# Reshaping a minibinder for a bacterial iron-sulfur cluster carrier protein

The surface this binder covers on its target, a bacterial iron-sulfur cluster carrier protein, consists mostly of loops, together with one face of a helix. Aromatic and aliphatic side chains lie among charged groups and exposed backbone.

Target sequence: MNTDTINEALKSIKYPGFSRDIVSFGLIKGVDFADGVATVSMAITTADPRVPTQLKADVENTLLALDGVDNTEVRVTVSTPKTPPGGSPSSGNVTGPAQQAMKGVKHIIAVASGKGGVGKSTFAVNLACAFEKLLRSESGDARVGIMDCDIYGPSVPMMMGVSSRPEVNGESLVPVENFGIKMMSMGLLIDESTPVVWRGPMVMKTIQQFAANVAWGDLDVLVVDLPPGTGDAQLSLVQTLPLDGAVIVTTPQLVAVSVARRGATMFEKVNVPLLGVAENMSYLLGKDGEQQYIFGQGGGEHTAEALETSFLGQIPLDPVIREGGDRGIPAMISYPEGNVAQSFTKMAESVMAKLK

Starting binder, 78 residues in four helices: MSKLQRFMANFFEKVFIESALEMGPPSGILIDLVRSFIDRVRRNPDRLLERLVAFARALDEAEERGDFDELYERFGRR

In silico complex, binder last:
């Protein structure tokens, strides 16, 4: 019996969650054998107290099974993993990292939908522009921001005509400004040659940390363009955001009610009031000003009734909205007196009235 | 490395460590793996975002399967 035999035997012991052995992980710091006693020194870094206990027992049992080993002496040094600064919300203070980062923001409004493809990001951008216009007309000064939380299809930078990399100040991202609106998006960090295909809990954790690392400063309104969907991952995101209210974006189809209800349920769980339902892509305007409901009618109004909240109104399907997205100039900026802009302005007035 | 690259490395390190802490018994090894990987990215920041995203995806996939061997093979110490 020698130390080489003991080391070889230890290779049979797997670390929990791996098929790789504790020797190849470098956990064994010393091995000795004298007078029938096998002595092993181990260093384990873990937050789970079951790991050192199980590995110690596994080592003891493995060594005692060897011929010539009468006893074991297994010495385990346990270290706690070190966490980076700026982690999760503290237990003694309800102020979380995102709430601290957004401390200077008077009103934080989520824009949500139960599914993709409803034009939510386009809606969020134009609503932010409408808030800026409204506040500037009321006081001559407007401090509005938009945060794009959609990591899969970040469209806010394109719609706002922004392609520059954000500046960094310490550990914070500095918002980029255009059209009098401060904005931040994961899309400003993404190299076009690097496809971002994420799923599962890591995506929402990334978005949560992103939201906590933006230096918004003082704002009257921050519009948060949430990722689409209402699953447990989205719920965990909205739990960390200091939201003052939510707007549900839907379409005119009557079947949209069940989809929008999932969004309402999510906000109910976090005690975020619904500010209302907005119906996007509601109708085409004909040349005579007639409204053509080619995608159905009544879904948004029925949804608002079912959710016991306000119907904020309709946004027409208008080429100027699509054109704005392609050019990087929102319809609210390009056609401030047009029918689309009037619809968003009316919605912004309704939302602000509920927040005051 | 640039200020933005330093931000991205520090940012993802926090995300990865906080996630790994929630993964039960493998968390100790995973945290060591994260730190080793991030240190290598800091020394050589070529294609930094691509490499950080690849690690993020691999960690999520490993947690979903409950099997971290492939993650360790791809990103482990050399």
């Amino acid at each position: 019996m020698n130390t080489d035999t003991i080391n070889e035997a230890l290779k049979s012991i797997k670390y929990p969650g791996f098929s790789r052995d504790i020797v190849s992980f470098g956990l064994i710091k010393g091995v000795d054998f004298a007078d029938g006693v096998a002595t092993v020194s181990m260093a384990i870094t873990t937050a789970d107290p079951r790991v050192p206990t199980q590995l110690k027992a596994d080592v003891e049992n493995t060594l005692l099974a060897l011929d010539g080993v009468d006893n074991t002496e297994v010495r385990v040094t346990v270290s706690t993993p070190k966490t980076p600064p700026g982690g999760s919300p503290s237990s003694g203070n309800v102020t979380g990292p995102a709430q601290q980062a957004m401390k200077g923001v008077k009103h934080i409004i989520a824009v949500a939908s139960g599914k993709g493809g409803v034009g939510k990001s386009t809606f969020a951008v134009n609503l932010a522009c409408a808030f800026e216009k409204l506040l500037r007309s009321e006081s001559g000064d407007a401090r509005v921001g938009i945060m794009d939380c959609d990591i899969y299809g970040p469209s806010v930078p394109m719609m706002m005509g922004v392609s520059s990399r954000p500046e960094v100040n310490g550990e914070s991202l500095v918002p980029v400004e255009n059209f009098g609106i401060k904005m931040m998006s994961m899309g400003l960090l993404i190299d076009e040659s690097t496809p971002v295909v994420w799923r599962g809990p890591m995506v929402m954790k990334t978005i949560q940390q992103f939201a906590a690392n933006v230096a918004w400063g003082d704002l009257d309104v921050l519009v948060v363009d949430l990722p689409p969907g209402t699953g447990d991952a989205q719920l965990s995101l909205v739990q960390t955001l200091p939201l003052d209210g939510a707007v549900i974006v839907t379409t005119p189809q009557l079947v949209a009610v069940s989809v929008a209800r999932r969004g309402a349920t999510m906000f109910e769980k976090v005690n975020v009031p619904l500010l209302g339902v907005a119906e996007n892509m509601s109708y085409l305007l004909g040349k005579d000003g007639e409204q053509q409901y080619i995608f159905g009618q009544g879904g948004g109004e029925h949804t608002a009734e079912a959710l016991e909240t306000s119907f904020l109104g309709q946004i027409p399907l208008d080429p100027v909205i699509r054109e704005g997205g392609d050019r990087g100039i929102p319809a609210m900026i390009s056609y401030p007196e047009g029918n689309v802009a009037q619809s968003f302005t009316k919605m912004a007035e309704s939302v602000m009235a509920k927040l005051k | 490395m640039s200020k933005l690259q330093r931000f991205m490395a520090n940012f993802f390190e926090k995300v990865f460590i906080e996630s790994a802490l929630e993964m039960g018994p493998p968390s100790g090894i995973l945290i060591d793996l994260v730190r080793s990987f991030i240190d290598r990215v800091r020394r050589n920041p070529d294609r930094l975002l691509e490499r950080l995203v690849a690690f993020a995806r691999a960690l999520d996939e490993a947690e979903e399967r409950g099997d971290f061997d492939e993650l360790y093979e791809r990103f482990g110490r050399r």

All structures and outcomes here are computed, and none has been confirmed by experiment. Each variant is built on and compared with the current lead, the best design so far, which is initially the starting binder.

## F7→L/S19→D

For this binder, F7→L/S19→D is predicted to be binding-neutral. Both positions lie in helix 1. Leucine keeps the phenylalanine's contacts with target V168, E171 and L173, while trading S172 and N213 for F210. Binder D19 forms a salt bridge with target K205, but binder E22 loses its own, so one charge pair may simply substitute for another. Neither replacement is kept.

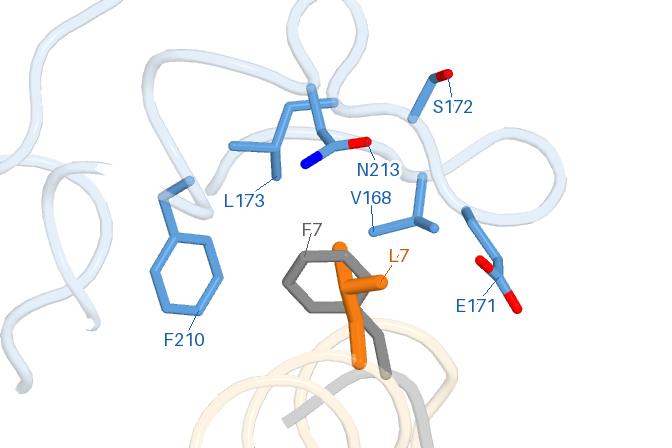
F7→L near target V168, E171 and L173, with the old side chain gray, the new one orange and target residues blue. The close-ups each come from a single predicted structure, whose polar contacts are dashed; the text goes by what most predictions agree on, which may be fewer bonds.

## E22→H/E50→K

The computed outcome of E22→H/E50→K is no real change in binding. Histidine in helix 1 gives up the salt bridge to target K205, while position 50 in helix 3 only grazes target T194 with either charge. The bridge appears dispensable, and the current lead stays.

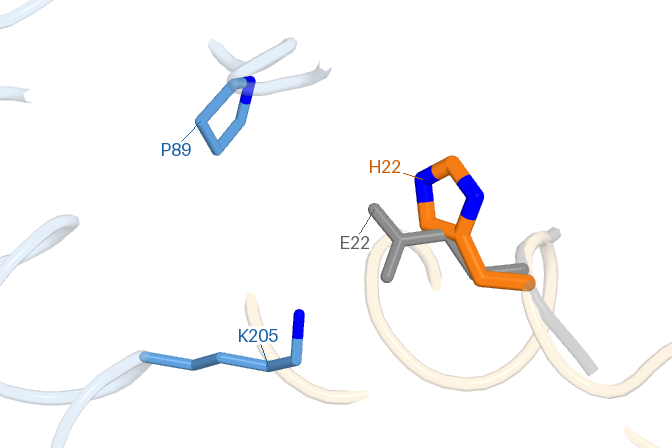
E22→H with target P89 and K205.

## P26→V/R57→N

With P26→V/R57→N, modelled target engagement improves. Valine in helix 2 rests against target F18, as proline does. In helix 3, asparagine retains the arginine's contacts with target V197 and W198, and adds hydrogen bonds to W198 and the backbone of P195 and V197.

A short amide that both donates and accepts hydrogen bonds plausibly suits this loop. However, helix 2 also gains hydrogen bonds to target T46 and A47, so neither replacement can take sole credit. Both are carried forward.

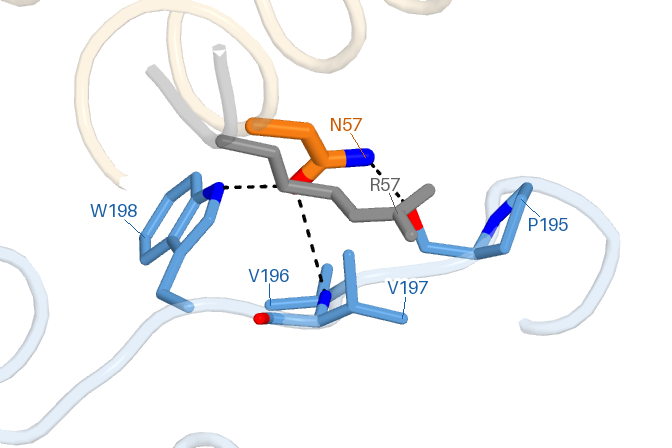
R57→N beside target P195, V197 and W198.

## D69→P

D69→P likely makes the binder neither tighter nor looser, according to the prediction. The helix 4 aspartate touches target F18 and hydrogen-bonds to target S19. Proline loses those interactions and meets target G26 as the binder shifts. New contacts from binder P25 to target Y15 and F18 may compensate. The current lead keeps D69.

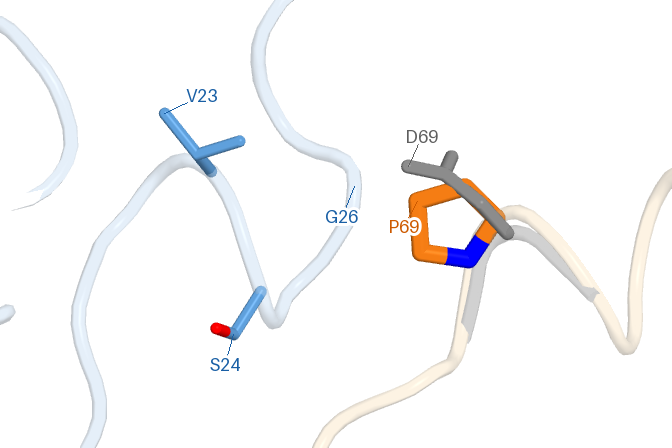
D69→P near target V23, S24 and G26, with the old binder laid onto the new pose.

## V26→A/R35→M

V26→A/R35→M is unfavorable for predicted binding. In helix 2, alanine still touches target F18, and methionine settles against target K82, which arginine hardly reaches. Binder P25 loses its backbone hydrogen bond to target T46. The smaller alanine may support this region less well, though the two effects cannot be separated. Both replacements are dropped.

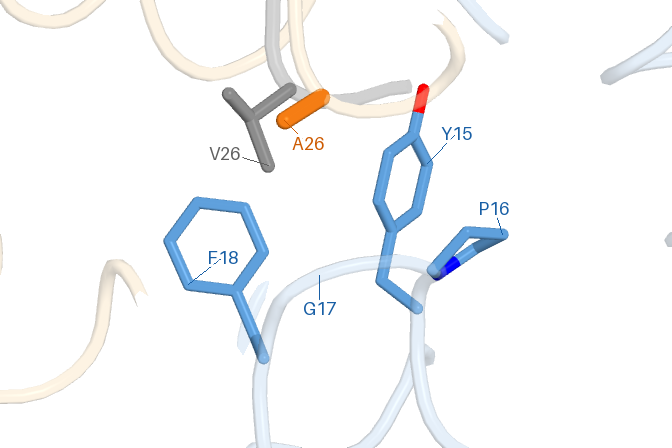
V26→A beside target Y15 through F18.

## D69→V/Y72→W

In the model, D69→V/Y72→W leaves the binder holding the target less tightly. Valine cannot make the aspartate's hydrogen bonds to target S19. Binder Y72, also in helix 4, contacts target F18, R20 and F25, whereas tryptophan keeps only F25. Since proline is tolerated at 69, the larger ring is a reasonable suspect, but it is never tested alone. The current lead stands.

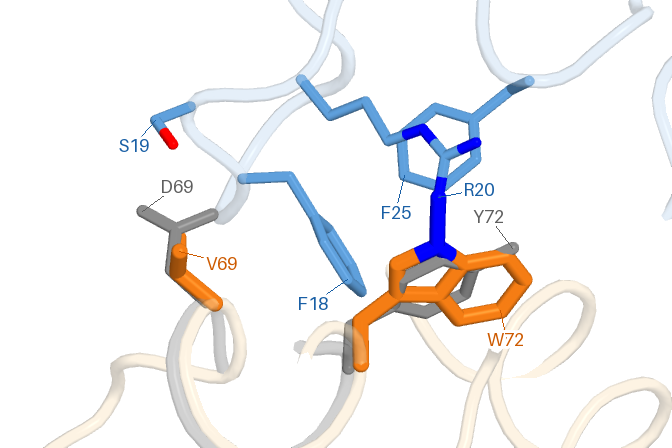
D69→V/Y72→W with target F18, S19, R20 and F25.

## E22→L/N57→D

For this binder, E22→L/N57→D is expected to hinder binding. Leucine loses the salt bridge to target K205. Aspartate exchanges the asparagine's hydrogen bonds to target P195, V197 and W198 for a backbone bond at R199. Unlike an amide, a carboxylate cannot donate to backbone carbonyls. That seems the likelier cause, given that losing E22 is tolerated in the histidine variant. Neither replacement is kept.

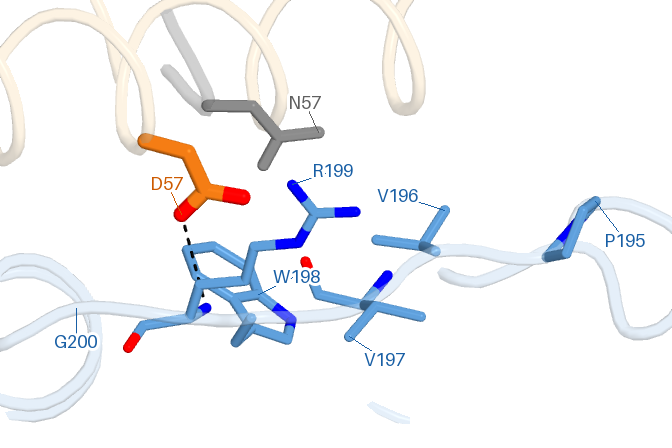
N57→D along target P195 through G200.

## S19→F

The predicted outcome of S19→F is a gain in binding. In the current lead, this helix 1 serine scarcely reaches target M202 and K205. Phenylalanine lies against target P201 and M202, probably burying nonpolar surface that serine leaves uncovered. Here the gain belongs to a single replacement, which joins the current lead.

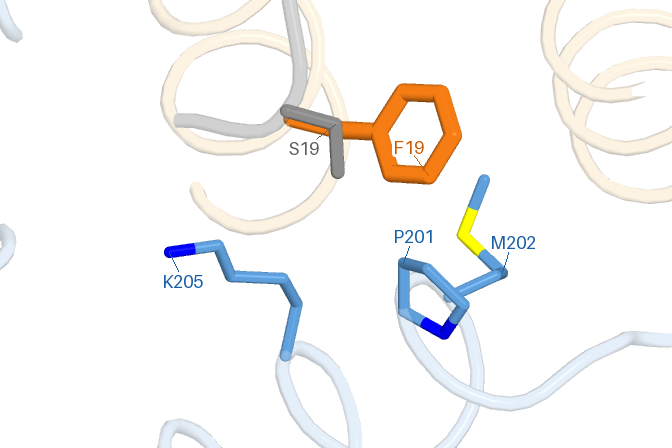
S19→F with target P201, M202 and K205.

## L4→Q

With L4→Q, computed target engagement is comparable to that of the current lead. Leucine, near the start of helix 1, leans on target R165, while glutamine merely brushes target V168. The leucine contact seems to contribute little, although contacts also change elsewhere. L4 remains.

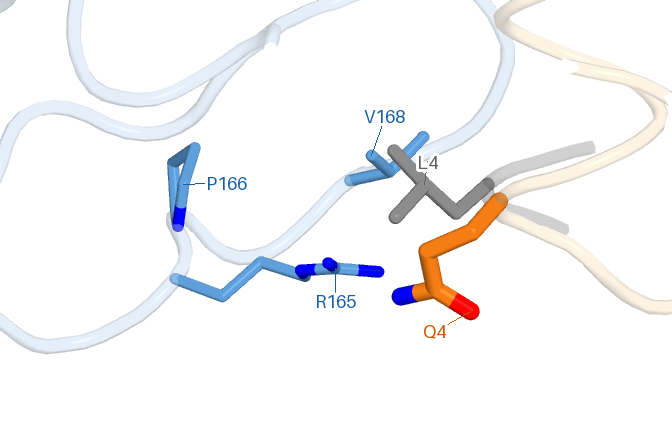
L4→Q near target R165, P166 and V168.

## E18→N/G24→P

E18→N/G24→P is predicted to make a tighter binder. Asparagine in helix 1 loses the glutamate's hydrogen bond to target S88 and makes only glancing contacts. At the start of helix 2, proline keeps the glycine's backbone hydrogen bond to target T46, adds one to the A47 backbone, and nestles against A47 and D48.

Proline restricts backbone motion and may hold this segment in a suitable shape. The contacts point toward P24, but no variant isolates it. Both replacements are carried forward.

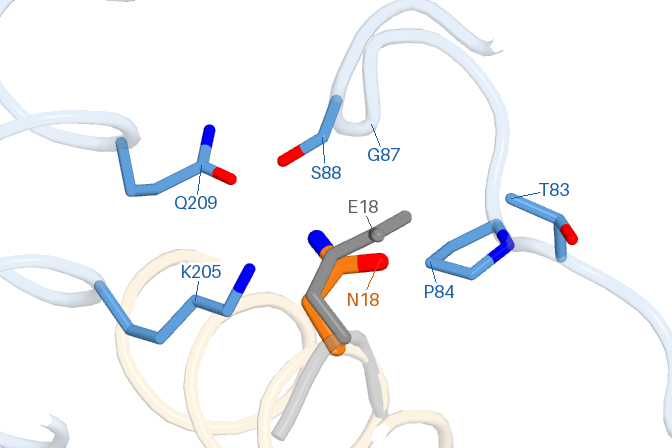
E18→N near target P84, S88, K205 and Q209.

## V53→M

V53→M is neutral for modelled binding. The helix 3 valine touches target T194, V196 and W198. Methionine loses the V196 contact, and binder N57 loses its hydrogen bond to target P195. The longer side chain brings no evident benefit, so V53 stays.

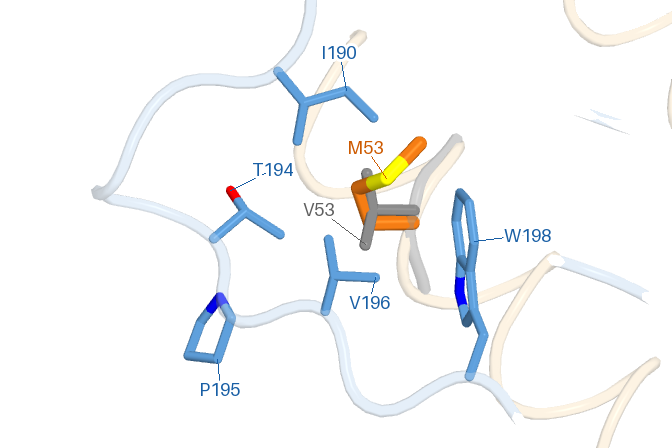
V53→M with target T194, V196 and W198.

## F7→Y/N57→V

F7→Y/N57→V is expected to leave the binder holding the target far less tightly. Tyrosine preserves the ring's contacts with target V168, E171 and L173 and hydrogen-bonds to N213. Valine touches target W198, but its side chain can make none of the asparagine's hydrogen bonds.

New hydrogen bonds from binder D60 do not rescue the variant. Together with the aspartate result, this suggests that the amide at 57 matters, though tyrosine may share the blame. Both replacements are discarded.

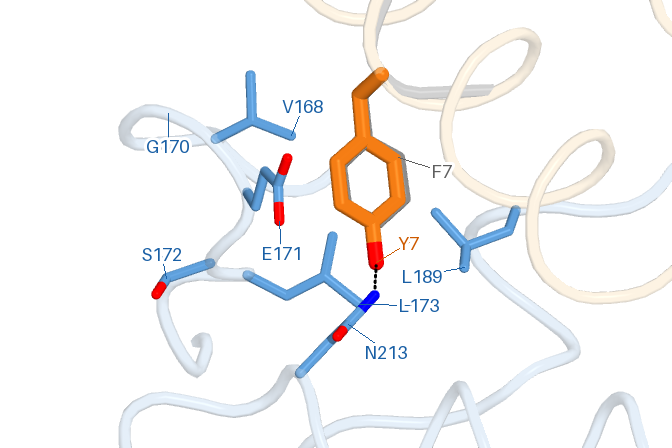
F7→Y among target V168, E171, L173 and N213.

## S27→P

For this binder, S27→P hinders predicted binding. The helix 2 serine only skims target T46, A47 and P81, whereas proline contacts target Y15 and F18. Its neighbors rearrange, and binder P24 loses its backbone hydrogen bonds to target T46 and A47. Proline lacks a backbone NH and may distort this segment at a cost the new contacts do not repay. S27 stays.

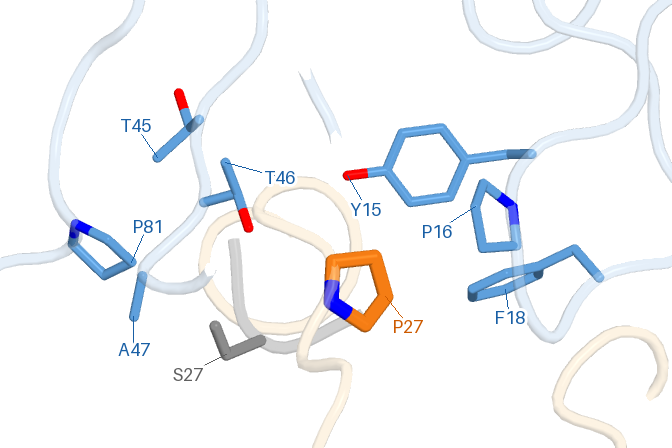
S27→P with target Y15, F18, T46 and A47.

## F19→S/S27→A

The modelled outcome of F19→S/S27→A is a loss of binding. Serine at 19 touches target M202 and hydrogen-bonds to K205, but gives up the ring's contact with P201. Position 27 makes little contact before or after. The result fits the earlier gain from phenylalanine, although alanine may contribute. Neither replacement is kept.

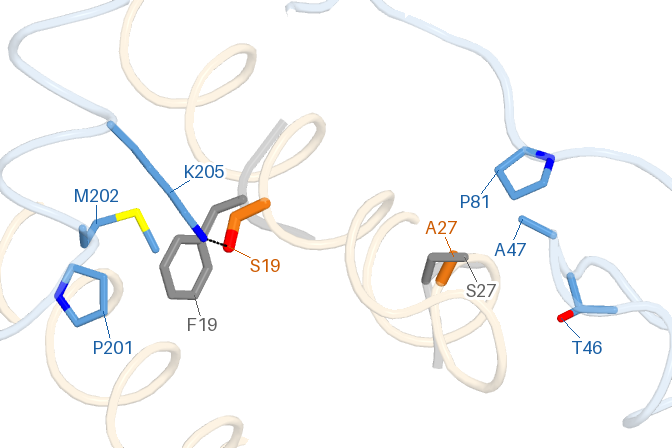
F19→S/S27→A with target P81, P201, M202 and K205.

## G28→N

With G28→N, computed target engagement falls. The helix 2 glycine sits just within reach of target T45 and P81. Asparagine hydrogen-bonds to target T45 and the backbone of T80 and K82, but the binder shifts, and its F19 loses contact with target P201 and K205. Making room for a side chain here may cost better packing elsewhere. G28 remains.

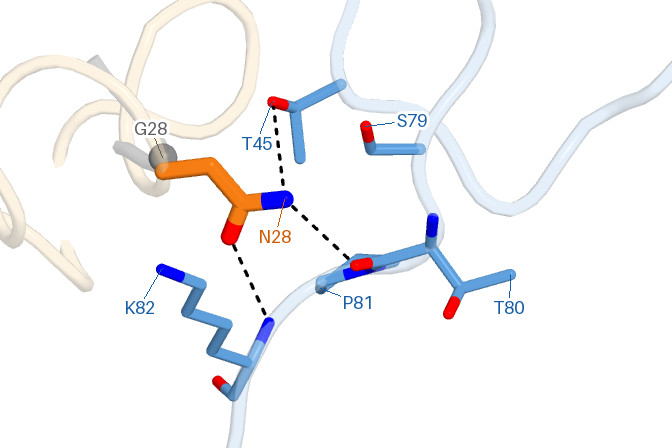
G28→N near target T45, T80 and K82, with the old binder laid onto the new pose.

## F19→L/V53→M

F19→L/V53→M is predicted to make the binder neither tighter nor looser. Leucine reaches target P201, M202 and K205, as phenylalanine does, and methionine matches the valine's contacts with target T194, V196 and W198. Since V53→M is neutral alone, position 19 appears to need nonpolar bulk more than an aromatic ring. The current lead is unchanged.

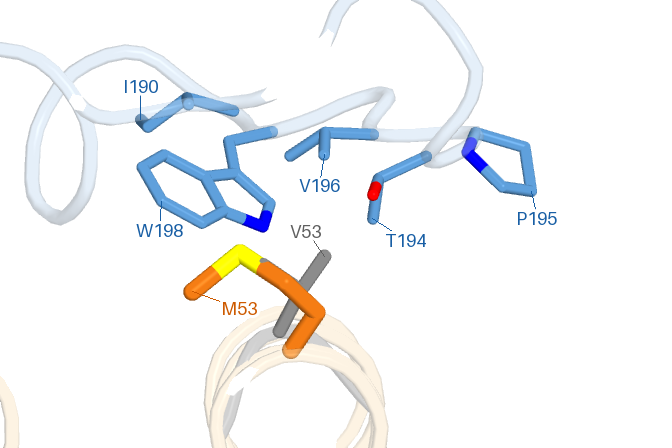
V53→M beside target I190, T194, V196 and W198.

## The resulting design

The best design overall carries E18→N/S19→F/G24→P/P26→V/R57→N, and its predicted binding is far better than that of the starting binder.

Final sequence: MSKLQRFMANFFEKVFINFALEMPPVSGILIDLVRSFIDRVRRNPDRLLERLVAFANALDEAEERGDFDELYERFGRR

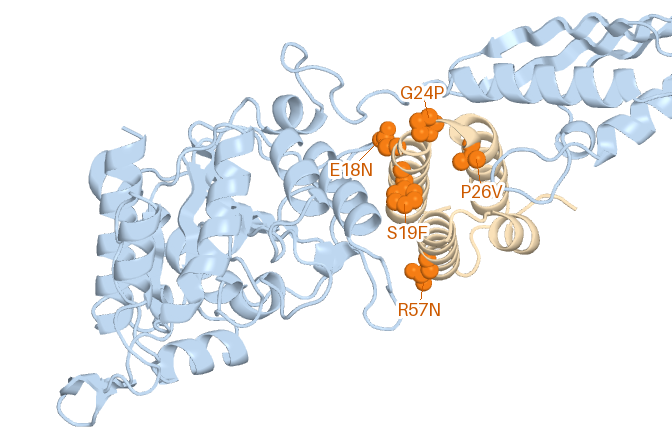
The final complex, with the target pale blue, the binder pale orange and side chains that differ from the start as orange spheres.

## What this target wants from a binder

The predictions favor a bulky nonpolar side chain, phenylalanine or leucine, at binder position 19 against target P201 and M202. They also favor designs with asparagine at 57, whose amide can hydrogen-bond along the target loop from P195 to W198.

In helix 2, the preferred combination is proline at 24 beside target T46 and A47, valine at 26 against target F18, serine at 27 and glycine at 28. In helix 4, tyrosine at 72 covers target F18 and F25. The preferences at 24, 26, 57 and 72 are inferred from paired replacements. Binder F11 and V15 also line the target helix around T206 and Q209, but are untested.

Binder positions 4, 22, 50 and 53 tolerate some change. The predictions discourage serine at 19, proline at 27, asparagine at 28 and variants that remove the amide at 57. A new contact seems worthwhile only when the packing and backbone hydrogen bonds elsewhere largely survive it.